# Shaping a minibinder against a mycobacterial YCII-related protein

How does a binder grip a surface that is partly greasy and partly charged? This site, on a YCII-related domain-containing protein from an unclassified Mycobacterium, sets alanines, valines and prolines beside acidic and basic side chains. Each binder residue must suit its neighbors in both size and polarity.

Target: MSSDGEFDFEVMKAQGEAAGVPELYLLIMTPLPVTGSAPAVPAALEVHYAYMHRLVADGKVLAIGPCMGEPSIAGHAPVPPGFGILSVGSREEAEQIARDEPFHAMGWRHNTVMAWTPKFGSLIEVLRDAARPEE

Starting binder, 93 residues: SKGATLTPEETFTKALLIAHKVLQLHIDKGLGKEEAKKKVKEGYDEVKKEADPKLVDKLLAAANDAVENAGDRNPYVVAAQLMVKNQKIVEAA

This is the structural model for those sequences.
Amino acid sequence: MSSDGEFDFEVMKAQGEAAGVPELYLLIMTPLPVTGSAPAVPAALEVHYAYMHRLVADGKVLAIGPCMGEPSIAGHAPVPPGFGILSVGSREEAEQIARDEPFHAMGWRHNTVMAWTPKFGSLIEVLRDAARPEE
Amino acid sequence: SKGATLTPEETFTKALLIAHKVLQLHIDKGLGKEEAKKKVKEGYDEVKKEADPKLVDKLLAAANDAVENAGDRNPYVVAAQLMVKNQKIVEAA
């Protein structure tokens, strides 16, 4: 009987323990209210992109991008929400990445992280291979 | 100021990107405060050829302060904070 046809909580628990607990970190970036005029958006974008390219070059981001389907809110920063998947060695490192992100640092976005264990999906083996054990 | 081809916001953008690159070198590569300020001034002097020199001088003072106080901080955070200061300078102009 394939494991897909029979789910046993004790079997699932044993499988998780045997495979270890791979972790990735979701980076969730939420636009904030801002005061004053919309400043140099091109300059802000270039600093933000430079940071992201640095993270990609360092192997710390698997994927990241804007959530373009979300409605904009008047009075908020002129950027969409964003979402990314971090491959880093600890929650502390993921949180530092979130704090040091330029839109967060300048008050345009509030960034949070969530530990995430990939469990299902067509990319599951790729995601698990990219996950790092927390030390 | 007469003959400036850059708007205050274009001046902001050029100046900020110069300062950001220098801050990255200063913090990540150990450029040193004196050399970092020299590189910032060299870049801002080029911007002055196209921009209001009084605005550029105010932006330069903010960039020099950022270099002076950068320590070992993340250069992208320092640049983001400088951006906030520069926005206030441009709005006051």
């Amino acid at each position: 009987m394939s494991s897909d046809g029979e789910f046993d909580f004790e079997v699932m628990k044993a499988q998780g323990e045997a495979a270890g607990v791979p972790e990735l970190y979701l980076l969730i970036m939420t636009p904030l209210p801002v005061t004053g005029s919309a400043p140099a958006v091109p300059a802000a974008l270039e600093v933000h992109y430079a940071y992201m390219h640095r993270l990609v070059a360092d192997g710390k981001v698997l994927a990241i991008g804007p959530c373009m389907g979300e409605p904009s809110i008047a009075g908020h920063a002129p950027v969409p929400p964003g979402f990314g998947i971090l491959s880093v060695g600890s929650r502390e490192e993921a949180e530092q990445i979130a704090r040091d992100e330029p839109f967060h640092a300048m008050g345009w976005r509030h960034n949070t992280v969530m530990a995430w264990t990939p469990k299902f999906g067509s990319l599951i083996e790729v995601l698990r291979d990219a996950a790092r054990p927390e030390e | 100021s007469k003959g400036a081809t850059l708007t205050p916001e274009e001046t902001f953008t050029k100046a900020l990107l110069i300062a950001h690159k220098v801050l990255q070198l200063h913090i990540d590569k150990g450029l040193g405060k004196e050399e970092a300020k020299k590189k910032v001034k060299e870049g801002y002097d080029e911007v002055k050829k196209e921009a209001d020199p009084k605005l550029v001088d105010k932006l330069l003072a903010a960039a020099n302060d950022a270099v002076e106080n950068a320590g070992d901080r993340n250069p992208y955070v320092v640049a983001a904070q400088l951006m906030v200061k520069n926005q206030k300078i441009v709005e006051a102009a």

Every structure and effect here comes from a prediction model, and no binding was measured. Each mutant carries a replacement in the binder and is compared with the working design, the best so far.

## Y76→D

Problem: Y76, on helix 4, lies against target A50, Y51 and R54 and hydrogen-bonds to R54. What happens with a small acid here?

Solution: Computed binding goes up sharply, and this mutant becomes the working design. D76 keeps the A50 and Y51 contacts and forms a salt bridge with R54, the likely source of the gain. Elsewhere, binder H20 gains a hydrogen bond to target E46, while binder N74 leaves target D100.

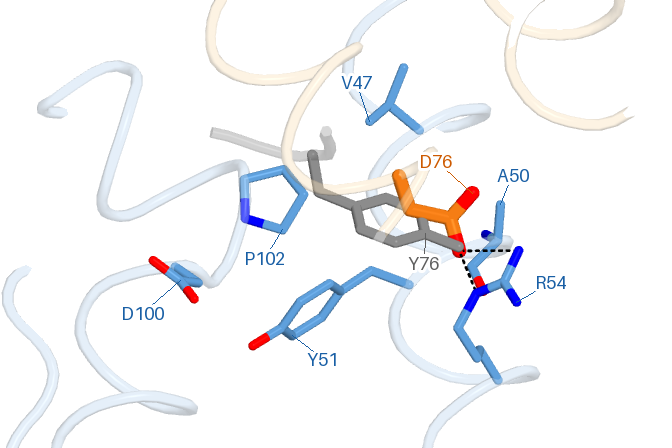
Y76→D near target A50, Y51 and R54, with the old side chain gray, the new one orange and target residues blue. Here and below, any dashes link polar atoms that lie close in one sampled model; the text follows the consensus of the predictions, so the two can differ.

## A79→T

Problem: A79, on helix 4, touches target V47. How does threonine compare?

Solution: It is predicted to weaken binding greatly. T79 still meets V47, but a branched, polar side chain may fit poorly against that nonpolar neighbor.

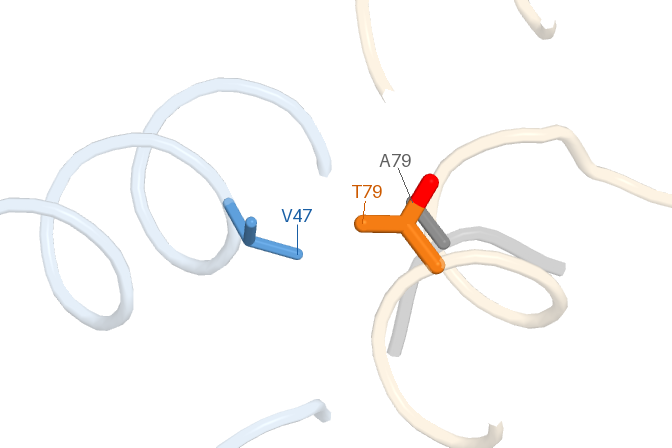
A79→T beside target V47.

## E9→D

Problem: E9, on helix 1, rests on target P39. Does the acid's length matter?

Solution: Computed binding holds steady, and E9 stays. D9 also reaches P39, so length seems unimportant.

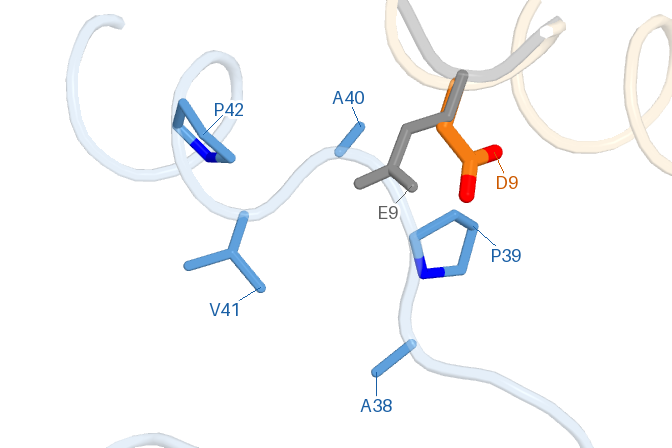
E9→D near target P39 and A40.

## V77→H

Problem: V77, on helix 4, contacts target Y51 and D100. What does histidine do?

Solution: Predicted binding is about the same, so valine remains. H77 hydrogen-bonds to the D100 backbone but leaves Y51, and contacts shift elsewhere. Gains and losses may cancel.

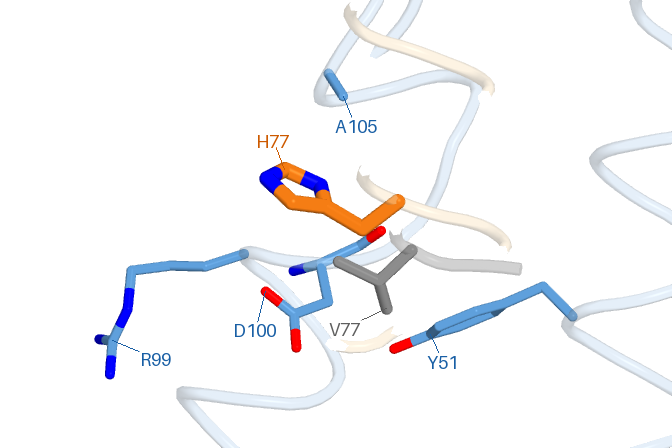
V77→H near target Y51 and D100.

## D28→E

Problem: D28, on helix 1, forms a salt bridge with target R54. What does an extra methylene change?

Solution: The mutant is expected to be a weaker binder. The bridge survives, but binder H20 loses its bond to target E46. Perhaps the longer acid nudges the helix.

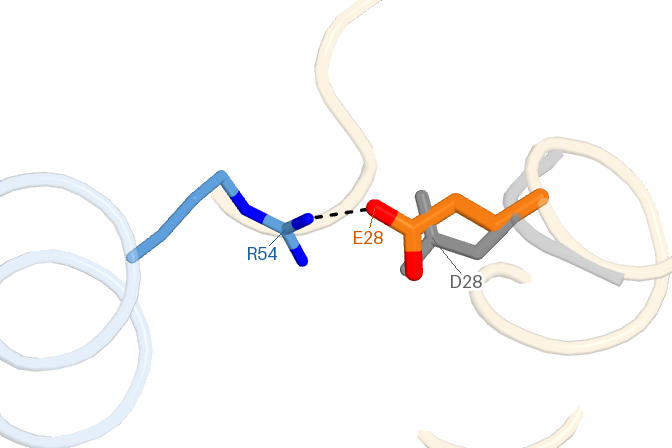
D28→E beside target R54.

## H20→I

Problem: H20, on helix 1, touches target V47 and hydrogen-bonds to target E46. How does isoleucine fare?

Solution: Computed binding goes down steeply, and the model cannot place the binder reliably. Histidine's polar ring may suit this border between charged and greasy surface better than a hydrocarbon does.

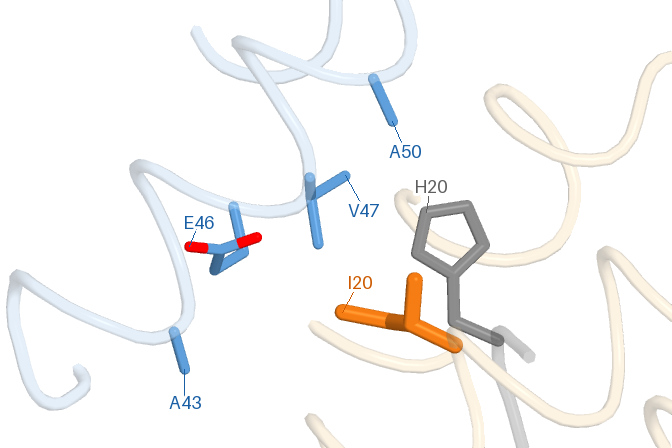
H20→I near target E46 and V47.

## L17→Y

Problem: L17, on helix 1, leans on target E46. What follows from a tyrosine?

Solution: It is expected to hurt. Y17 only grazes E46, which also loses its bond to binder H20. The rigid ring probably fits less snugly than leucine.

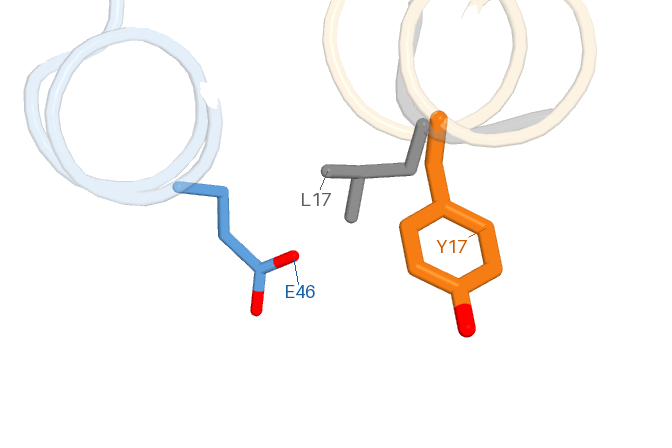
L17→Y beside target E46.

## Q24→W

Problem: Q24, on helix 1, just brushes target A50 and R54. What does a large aromatic do here?

Solution: It is predicted to diminish binding severely. W24 lies against R54, but that arginine loses its salt bridge with binder D28 and its contact with binder P75. The ring seems to displace better partners.

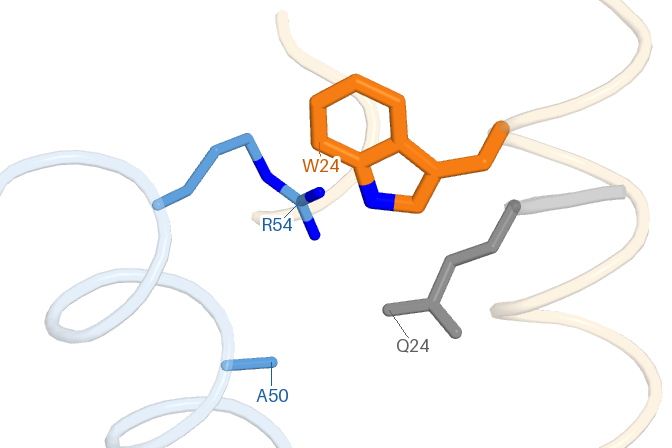
Q24→W near target A50 and R54.

## A80→M

Problem: A80, on helix 4, sits against target P102. How does a longer nonpolar side chain compare?

Solution: The mutant is expected to be a far weaker binder, with no dependable docked structure. The helix probably lies too close to the target to admit methionine.

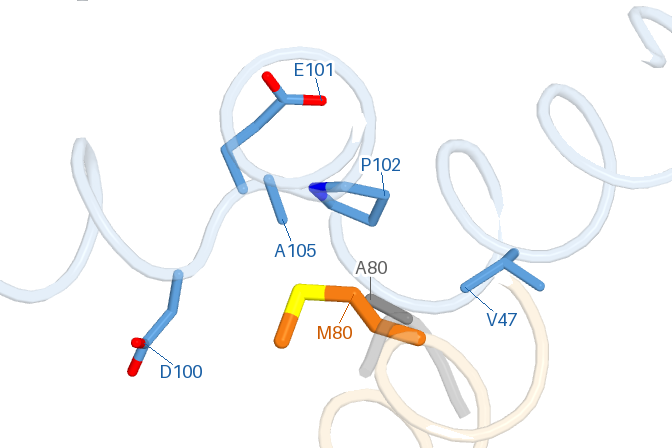
A80→M near target V47 and P102.

## P75→Q

Problem: P75, early in helix 4, contacts target R54. What does flexible glutamine change?

Solution: Computed binding goes down dramatically, and the binder's placement becomes uncertain. Proline may help by stiffening the start of the helix, though no contacts are available to confirm this.

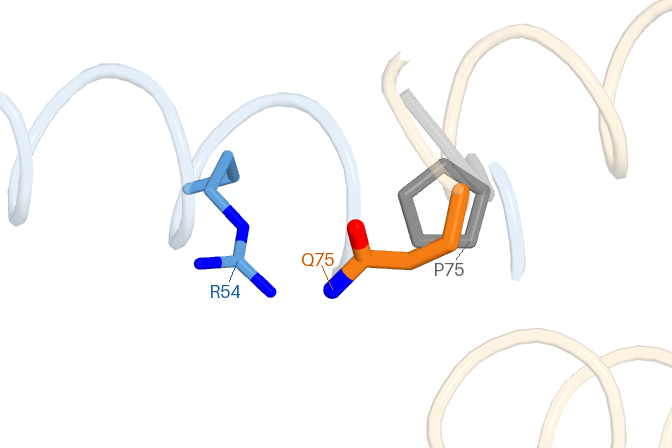
P75→Q beside target R54.

## Q24→R

Problem: Binder Q24 makes only glancing contact with target A50 and R54. What about a positive charge?

Solution: It is predicted to weaken binding. R24 merely skims target E46, A50 and R54, with no salt bridge. Like tryptophan, it may intrude on R54, here adding repulsion.

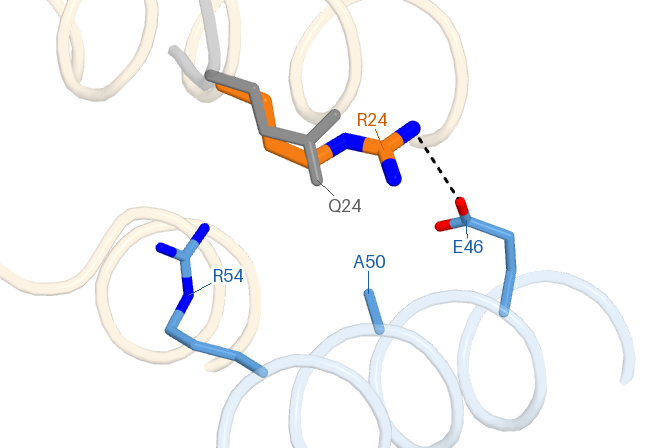
Q24→R near target E46, A50 and R54.

## D76→L

Problem: Binder D76 touches target A50 and Y51 and pairs with target R54. How does leucine, similarly shaped but uncharged, perform?

Solution: It is expected to hurt badly, and no trustworthy complex emerges. Since tyrosine also trails aspartate, negative charge probably matters more here than nonpolar surface.

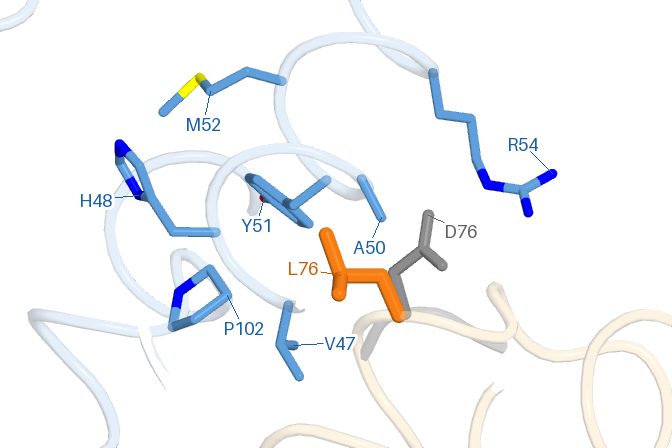
D76→L laid onto the earlier design's pose, near target A50, Y51 and R54.

## L16→Y

Problem: L16, on helix 1, nestles against target A43. What does tyrosine do in its place?

Solution: Computed binding goes down heavily, and the model settles on no convincing arrangement. The ring may be too bulky for the space over this alanine.

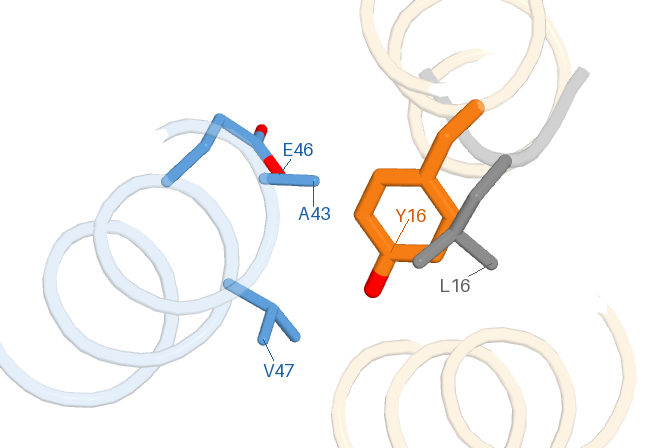
L16→Y near target A43, E46 and V47.

## E9→S

Problem: Binder E9 lies on target P39. Does its charge matter?

Solution: Predicted binding barely moves, and E9 is kept. S9 hydrogen-bonds to the P39 backbone. As with aspartate, the position appears tolerant of other polar residues.

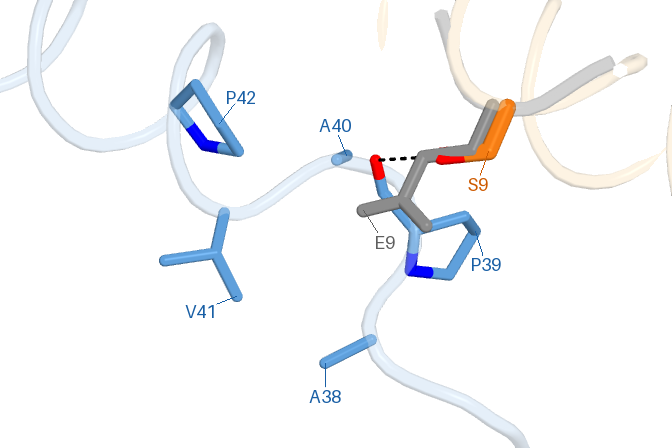
E9→S near target P39 and A40.

## F12→R

Problem: F12, on helix 1, covers target A40. What happens with arginine?

Solution: Computed binding is essentially unchanged, so phenylalanine stays. R12 hydrogen-bonds to the backbone of target A38, possibly offsetting the lost packing.

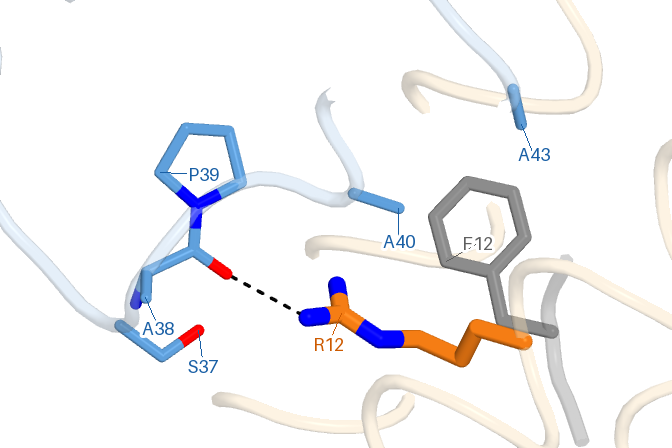
F12→R near target A38 and A40.

## H20→M

Problem: Binder H20 spans target E46 and V47. How does unbranched methionine compare?

Solution: It is predicted to diminish binding greatly. M20 keeps the V47 contact but cannot hydrogen-bond to E46, and binder A79 slips off V47. Together with isoleucine, this suggests nonpolar packing alone is insufficient.

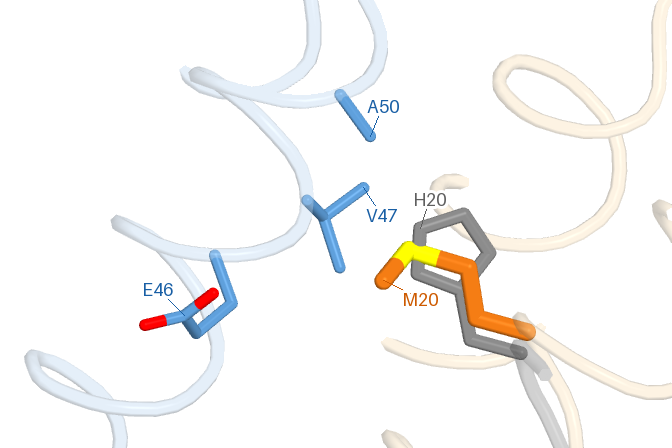
H20→M near target E46 and V47.

## M83→F

Problem: M83, on helix 4, contacts target A44, V47 and M106. What does an aromatic ring do here?

Solution: It is predicted to strengthen binding, and this mutant becomes the working design. F83 gives up V47, keeps A44 and M106, and adds target A40, A43 and W108. The flat ring likely fills this hydrophobic hollow more completely.

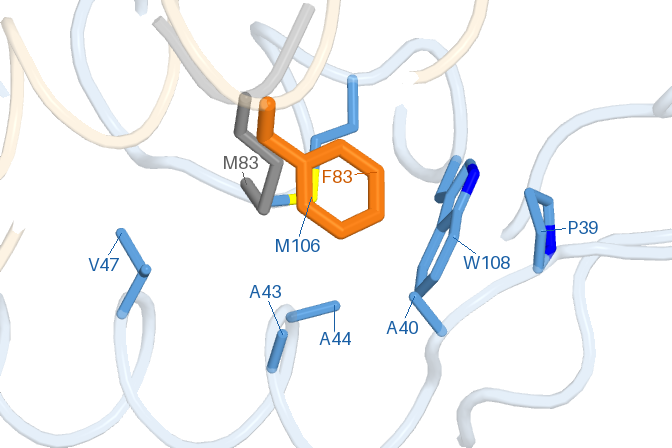
M83→F among target A40, A43, A44, M106 and W108.

## A80→P

Problem: Binder A80 faces target P102. How does compact, rigid proline fare?

Solution: The mutant is expected to be a much weaker binder. P80 touches target V47 as well as P102, but binder E9 and Q87 both leave target P39. Proline may bend the helix or, like methionine, crowd a tight spot.

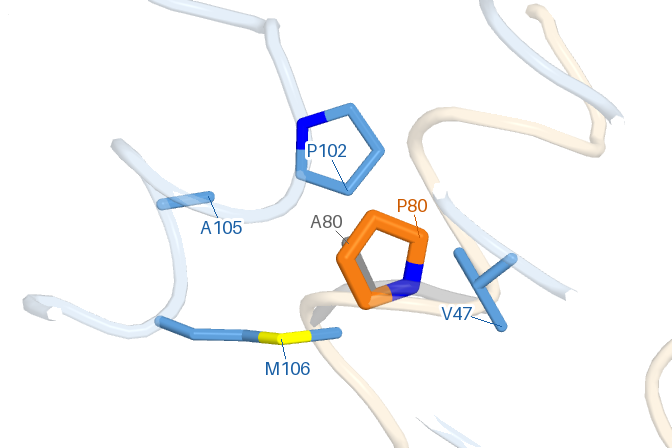
A80→P near target V47 and P102.

## D28→N

Problem: Binder D28 pairs with target R54. What does the matching neutral amide do?

Solution: Computed binding goes down markedly. N28 scarcely reaches R54, which also loses its contacts with binder N74 and P75. Since glutamate keeps the bridge and costs less, charge seems to matter most, and length second.

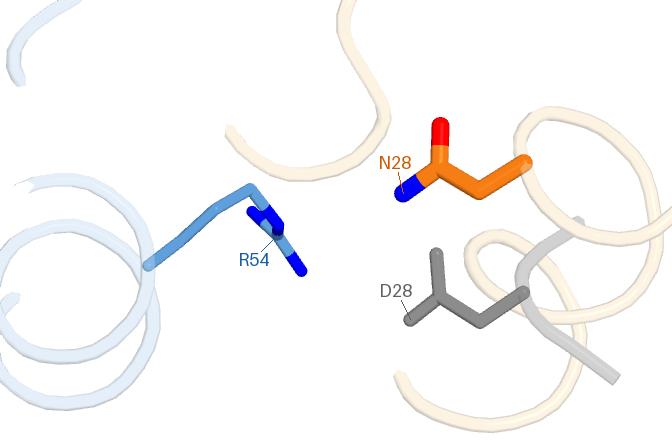
D28→N beside target R54.

## What this target wants

The best design carries Y76→D + M83→F. It is expected to be a far stronger binder than the starting design, and its interface is modelled with confidence.

Final binder: SKGATLTPEETFTKALLIAHKVLQLHIDKGLGKEEAKKKVKEGYDEVKKEADPKLVDKLLAAANDAVENAGDRNPDVVAAQLFVKNQKIVEAA

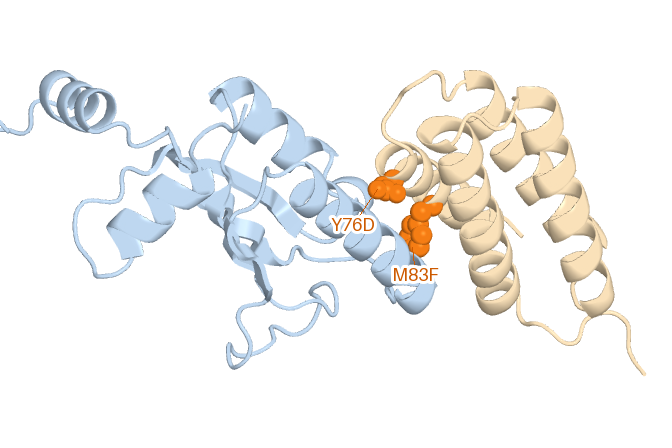
The final complex, with the target pale blue, the binder pale orange and side chains that differ from the start as orange spheres.

The predictions favor surrounding target R54 with short acids at binder positions 28 and 76, supported by P75. Removing either charge, or placing tryptophan or arginine at nearby position 24, is expected to hurt.

They also favor phenylalanine at binder position 83, in the hollow formed by target A40, A43, A44, M106 and W108. Elsewhere, added bulk looks costly: alanine is preferred at 79 and 80, and leucine over tyrosine at 16 and 17. Proline at 80 is best avoided.

At binder position 20, histidine is favored over nonpolar substitutes, although its hydrogen bond to target E46 is absent from the final model and may not be the whole explanation. Positions 9, 12 and 77 accept the polar replacements tried with little predicted change.